Biochemist: The target is 4-carboxy-2-hydroxymuconate-6-semialdehyde dehydrogenase from Pseudomonadota: MNGLNVAVIGAGKMGREHIKAFQAIDGVKVTGLFSRTKTTAEQMAKEFNIPCVTDSVADLYEKSAAHLVVVAVPELQANSIAKACFQHNWNVLLEKPAGYDLRDANDIAEAALQARGQVFVALNRRFYSSALTILSDLNANNDAKRYIHIQDQQSFAEARGCHHPEEVVQKFMYANSIHVIDLIRYFARGEVTHVQQISPWQQEKSQMVISYIEFDSGDKALYECIWQGPGPWACAVSTAYRRWSMQPLEKACFQNANERIAHEVEMDIKDQQFKAGFYRQAQEVCKAVLGEKSQVITIKESLKTMGLINKIYGV

The starting minibinder is: LDFYDFSDSWYYDDDFDFEEAFEDFLAWLEDQIEEDPDITDEDIIEAFEKFLTMARIMLKRKR

A model of the two together, with the target as the first chain:
């Protein structure tokens, strides 16, 4: 990567983790930071040797000379910040979710059609070494049908206890379930053709949500989520010759056909040195900015995951 | 005080680190106090209570 300048919007935890990841890439500089929290932003800029802190998106564009802006703001602020970024000649990486619900996501994606640069969404779990290992294996055996099983767990009580606004809490499947629901589309071939709600969403009364998903490739998925109780946050992908599992999501294990044991795959050191997936995601975003082939998801493709969440939950 | 602006990034972190979060919380709180001189001792106490409630939740979820 030669001479790539990155600007960051948001001086919270995710902004810090993006700065760490991008600065670790040879030829990449983080050249500007904008946040509403001026003192925090100035401290972060000093810590990471970022040349300027600005108080607007327009000023950030002018002073950073950035080719890419990373937007790491709370989901209720994402729409307005994204639209301001789309006015400038740079590429945009939006933290998930790119919209706090499907209506908001559609509005952002529609505005992105007029963006002067490319627009990507940060779905870092696609870049876990576990996920990349599994996808590489699946693609090397691309004629095998895939069965994907997602076990999700969510808690209104935890979201409220962490002081999320009620409008985010009521749409929390978009804020948090997106990571595991997106793995369905990540691992499956083709496009979703059918979603059957087996145990439908009943708002806060729901204990267990279950949906069956079919793809035009013949691949299939089962999604289950325990609301308001304990459960795993896990993914499994089965073929005729191998079953992969991710529990925790950062770890990959596989069982070959006709074996009774599982084999563990070692986690990449970059998923230990950085927030998992962030270093590889940053690399793939930089490749996309430079016009190279990249695995980073566009906002158009990410909208399909938002649509799948809507078909599962009906909200 | 809008605690959600602080807590949003931390809720989604799978590897919650109490010391890091506490230092970030203190920096965030300092910024709020500098921007609004009308913040009371009661507001500050409430922010600490919200932080501790969030931290208890996040520590129980730690993988």

Structural biologist: Every structure and effect on binding here is predicted, not measured.

Biochemist: The first candidate is Arg61Ile. The binder's loop arginine lies against target Glu158 and forms a salt bridge with it. Better, worse or a tie?

Structural biologist: Far worse, by prediction. The variant cannot be placed reliably on the target, so its contacts are unknown. Losing the charge pair is a plausible cause.

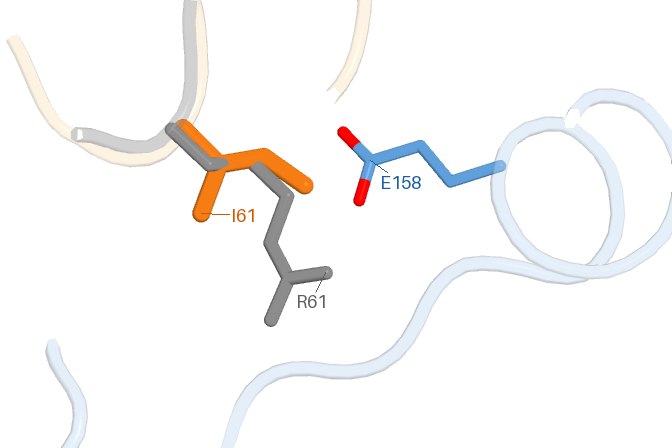
Arg61Ile overlaid on the earlier pose, with the old side chain gray, the new one orange and target Glu158 blue. Each close-up shows one of several predicted models, with close polar atoms joined by dashes; the text follows the consensus of the predictions, so the two can differ.

Biochemist: In the binder's first helix, Asp8 touches target Pro74 and sits near the like-charged Glu75. Does binding rise after Asp8Lys?

Structural biologist: No, it is predicted to fall sharply. Reversing the charge looks attractive, but no dependable bound arrangement emerges, leaving no contacts to explain the loss.

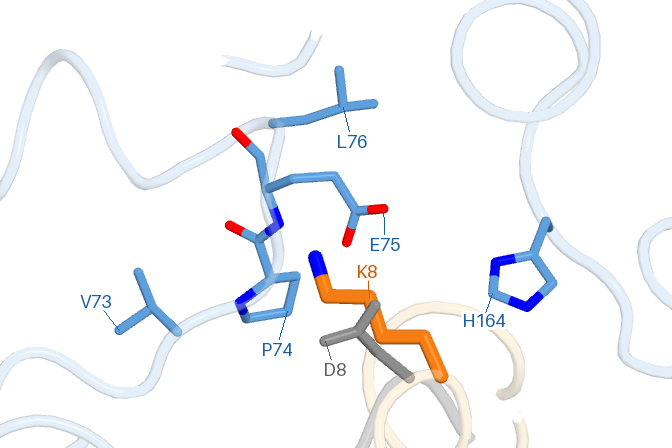
Asp8Lys overlaid on the earlier pose, near target Pro74, Glu75 and His164.

Biochemist: Binder Asp5 pairs with target Arg36 and hydrogen-bonds to Gln77, while Met54, in the binder's third helix, meets target Cys162. Would Asp5Glu/Met54Phe hurt the grip?

Structural biologist: No, it is expected to improve it, and this becomes the running best. Glu5 only grazes target Pro74 and Gln77, Phe54 keeps the Cys162 contact, and binder Tyr11 gains a hydrogen bond to target Glu158. Neither swap can be credited alone.

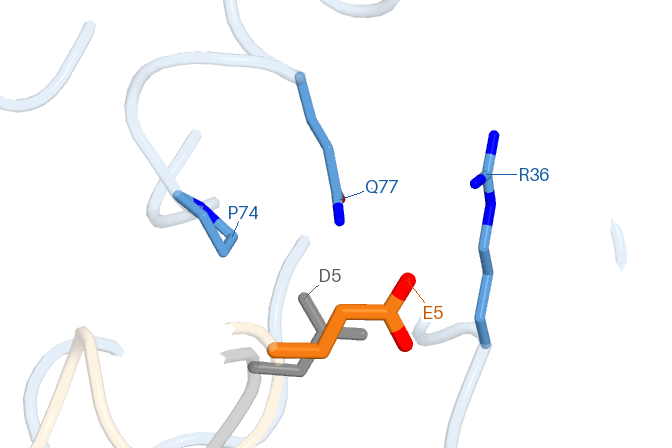
Asp5Glu beside target Arg36, Pro74 and Gln77.

Biochemist: How does Ser9Gln rate? This first-helix serine rests on target Gly12 and Lys13, hydrogen-bonding to the backbone of Lys13 and Met14.

Structural biologist: Worse, as modelled. Glutamine keeps the packing and bonds to the target backbone at Met14 and Ala72. Its extra length may fit awkwardly, though the contacts show no clear penalty.

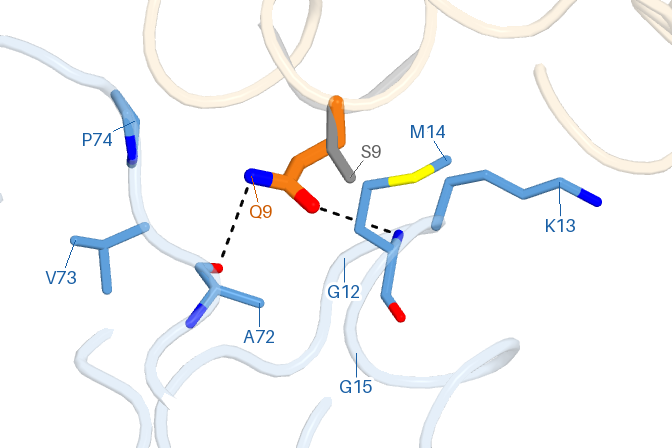
Ser9Gln among target Gly12, Lys13, Met14 and Ala72.

Biochemist: Nearby, binder Ser7 just brushes target Cys162. Does Ser7Tyr increase binding?

Structural biologist: No, predicted binding falls. Tyrosine settles against target His163, while binder Phe3 loses its contact there. The new ring may simply displace a useful neighbour.

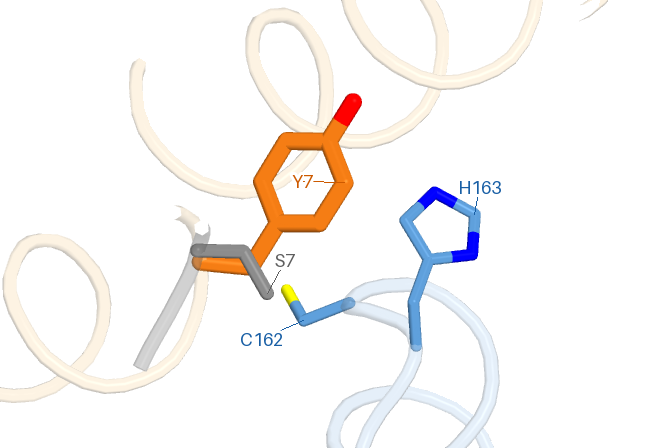
Ser7Tyr with target Cys162 and His163.

Biochemist: Binder Tyr4 nestles against target Pro74, Leu76, His164 and Pro165 and hydrogen-bonds to Glu75. Asp31, in the binder's second helix, packs and hydrogen-bonds along target Thr37 to Thr39. Would Tyr4Ser/Asp31Glu weaken the hold?

Structural biologist: Yes, greatly, according to the prediction. Ser4 retains only Pro165, whereas Glu31 still bonds to the target backbone. I suspect the missing ring, but the swaps come together.

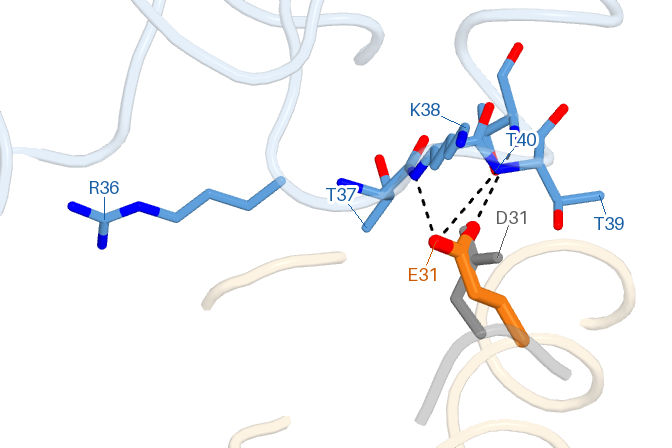
Asp31Glu alongside target Thr37, Lys38, Thr39 and Thr40.

Biochemist: Tyr4Gln changes only that tyrosine, with its broad packing and bonds to target Glu75. Better, worse or level?

Structural biologist: Predicted to be worse. Glutamine still bonds to target Glu75 and touches Pro165, but gives up Pro74, Leu76 and His164. A polar tip apparently cannot replace the ring's surface.

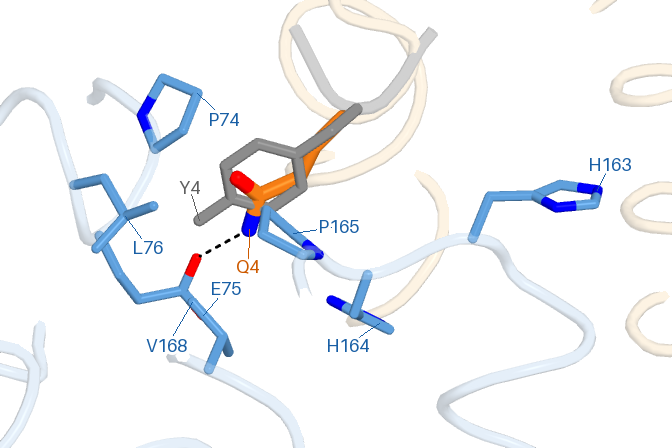
Tyr4Gln among target Pro74, Glu75, Leu76, His164 and Pro165.

Biochemist: Back at binder Ser9, which bonds to the target backbone at Lys13 and Met14, does binding rise with Ser9Gly?

Structural biologist: No, computed binding stays about flat, and the running best keeps serine. Glycine makes only glancing contact with those residues. Taken with the glutamine result, this suggests smallness matters more than the hydroxyl.

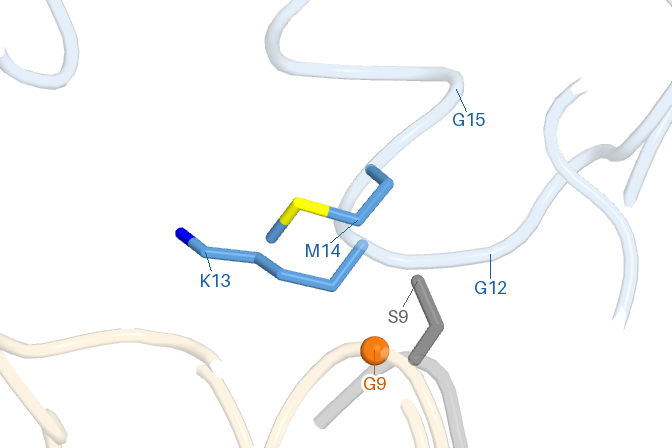
Ser9Gly beside target Gly12, Lys13, Met14 and Gly15.

Biochemist: In the binder's second helix, Asp24 forms a salt bridge with target Arg16. Would Asp24Thr loosen the grip?

Structural biologist: Yes, weaker binding is expected. Threonine loses the bridge and merely skims target Thr40, probably a poor exchange for an acid facing an arginine.

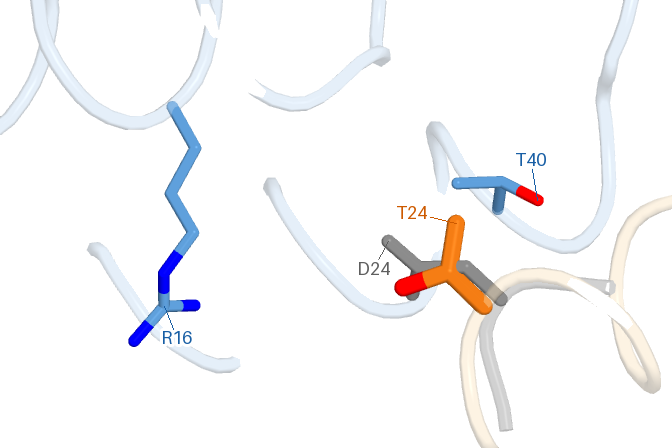
Asp24Thr with target Arg16 and Thr40.

Biochemist: One turn away, binder Glu20 bridges to target Lys13 and Arg16. What is the verdict on Glu20Trp?

Structural biologist: Worse, in the prediction. Tryptophan leans on Arg16 but cannot form salt bridges. This basic patch seems to prefer negative charge to bulk.

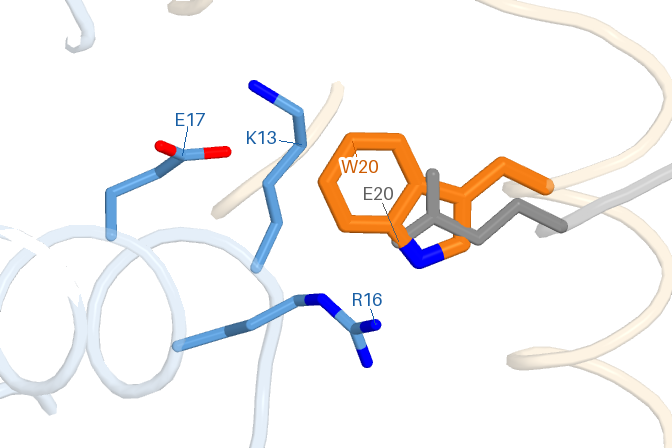
Glu20Trp near target Lys13, Arg16 and Glu17.

Biochemist: Trp10, in the binder's first helix, lies against target Lys13. Does Trp10Phe strengthen binding?

Structural biologist: No, modelled binding drops. Phenylalanine still touches Lys13, so the contacts don't settle why. The larger indole may cover the lysine's hydrocarbon stem better.

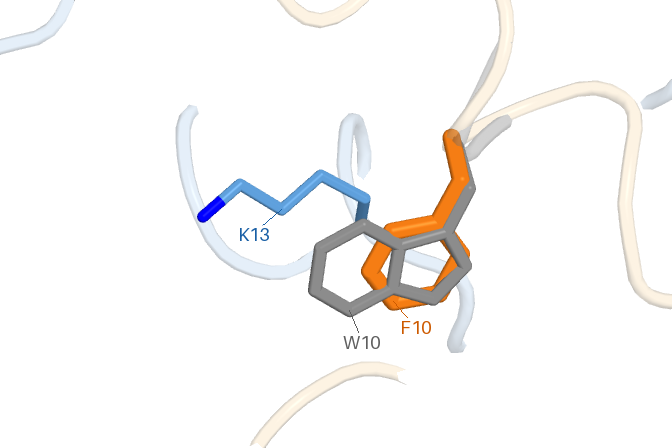
Trp10Phe beside target Lys13.

Biochemist: Binder Glu5 scarcely reaches target Pro74 and Gln77. Would Glu5Tyr hurt binding?

Structural biologist: No, it is predicted to help, giving a new running best. Tyrosine packs against both residues, and its flat ring probably suits the proline better than a flexible acid does.

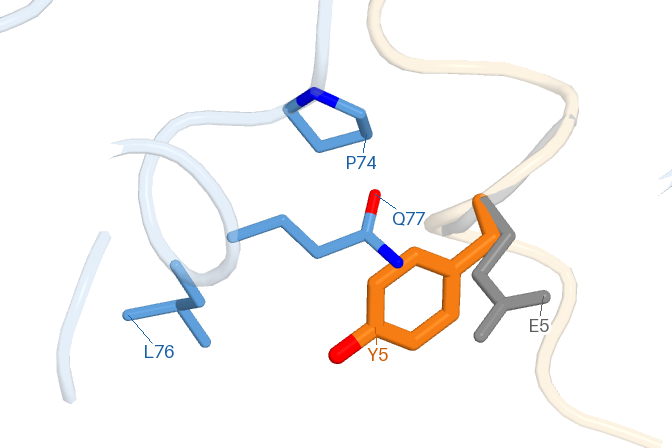
Glu5Tyr with target Pro74, Leu76 and Gln77.

Biochemist: Binder Asp31 hydrogen-bonds to the target backbone from Lys38 to Thr40. Lys50, in the binder's third helix, touches target His163 and bonds to it through its own backbone. Is Asp31Pro/Lys50Ser better, worse or tied?

Structural biologist: Worse, as computed. Ser50 still touches and bonds to His163, but Pro31 keeps only packing with Thr39. Aspartate probably caps the start of that target helix, which proline cannot do, and proline may strain its own helix too. Neither swap is isolated, though.

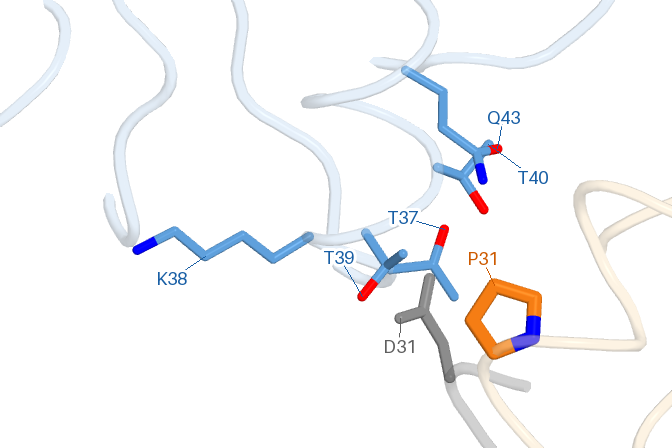
Asp31Pro near target Thr37, Lys38, Thr39 and Thr40.

Biochemist: Binder Tyr4 still spans target Pro74 to Leu76, His164 and Pro165. Does binding go up with Tyr4Lys?

Structural biologist: No, the predicted fall is steep. Lysine holds only Pro165 and forms no salt bridge with target Glu75. Again, the aromatic packing looks hard to replace.

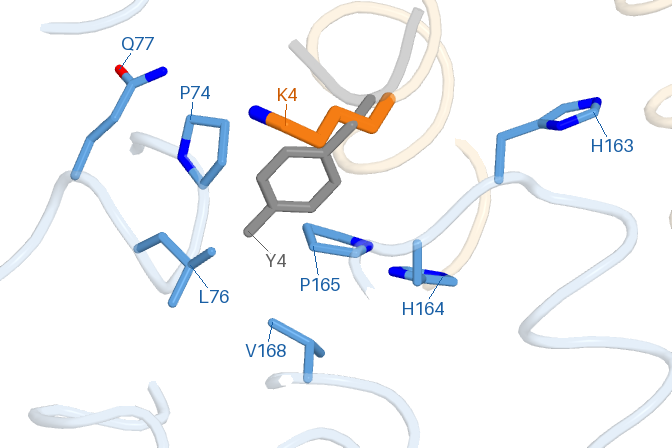
Tyr4Lys among target Pro74, Leu76, His164 and Pro165.

Biochemist: Asp13, in the loop after the binder's first helix, rests against target Lys13. Would Asp13Thr cost any grip?

Structural biologist: No, expected binding improves, and this candidate becomes the running best. Threonine keeps the same contact, so the gain is not obviously explained. Perhaps the charge is dispensable, with binder Glu20 already pairing with that lysine.

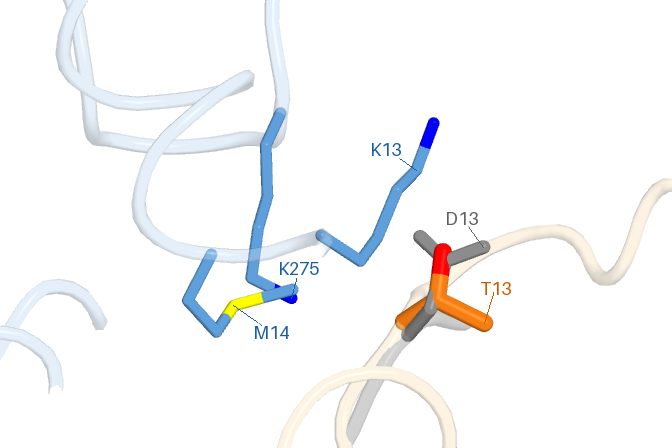
Asp13Thr with target Lys13, Met14 and Lys275.

Biochemist: Binder Asp8 sits on target Pro74 near Glu75, and Thr53, in the binder's third helix, hardly meets target Gly161 and His163. How does Asp8Trp/Thr53Glu compare?

Structural biologist: A predicted tie, so neither swap is kept. Trp8 spreads over target Met14 and Ala72 to Pro74 and bonds to Glu75. Glu53 touches Gly161 and bonds to His163, while binder Lys50 loses its bond there. Gains and losses may cancel.

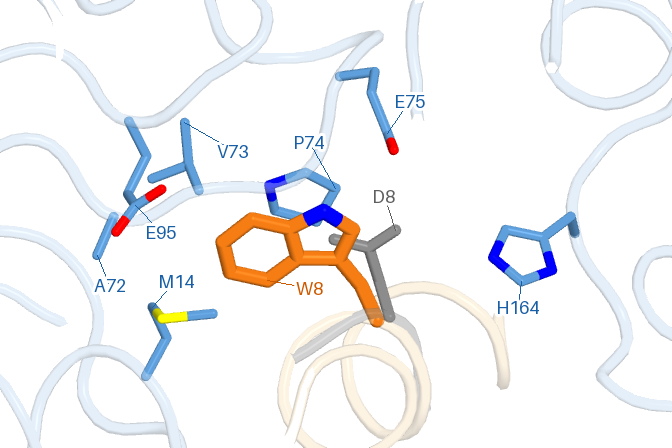
Asp8Trp among target Met14, Ala72, Val73, Pro74 and Glu75.

Biochemist: Binder Tyr5 covers target Pro74 and Gln77, and binder Asp8 shares that proline. Does binding rise after Tyr5Glu/Asp8Trp?

Structural biologist: No, it is predicted to hold roughly steady, and the running best stands. Glu5 pairs with target Arg36 and touches Pro74, while Trp8 contacts target Met14, Ala72 to Pro74 and Glu95. Binder Tyr12 loses its bond to target Glu75. The tryptophan may compensate for giving up Tyr5.

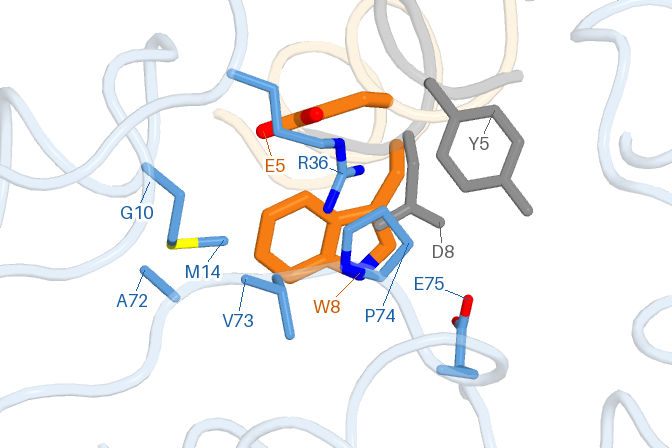
Tyr5Glu/Asp8Trp near target Met14, Arg36, Pro74 and Glu75.

Biochemist: Which design comes out best overall?

Structural biologist: The one carrying Asp5Tyr/Asp13Thr/Met54Phe, predicted to be far better than the start, with a confidently modelled interface: LDFYYFSDSWYYTDDFDFEEAFEDFLAWLEDQIEEDPDITDEDIIEAFEKFLTFARIMLKRKR

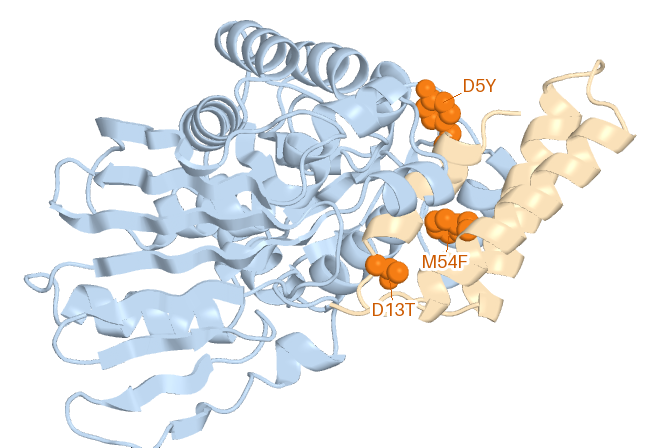
The final complex, with the target pale blue, the binder pale orange and side chains changed from the start as orange spheres.

Biochemist: So what does this target want from a binder?

Structural biologist: The predictions favor aromatic rings along the binder's first helix: tyrosines at 4 and 5 around target Pro74, and tryptophan at 10 against target Lys13. They also favor complementary charges, with binder Glu20 and Asp24 facing the target's Lys13 and Arg16 patch, and binder Arg61 facing target Glu158. Binder position 9 does best small, and 13 prefers threonine to aspartate. Binder Asp31 and Phe54 are supported only by paired swaps.

They argue against shedding the Tyr4 ring, removing the charges at 20, 24 or 61, or placing tyrosine at 7, lysine at 8 or glutamine at 9. Extra contacts alone, as with tryptophan at 8, do not guarantee better predicted binding.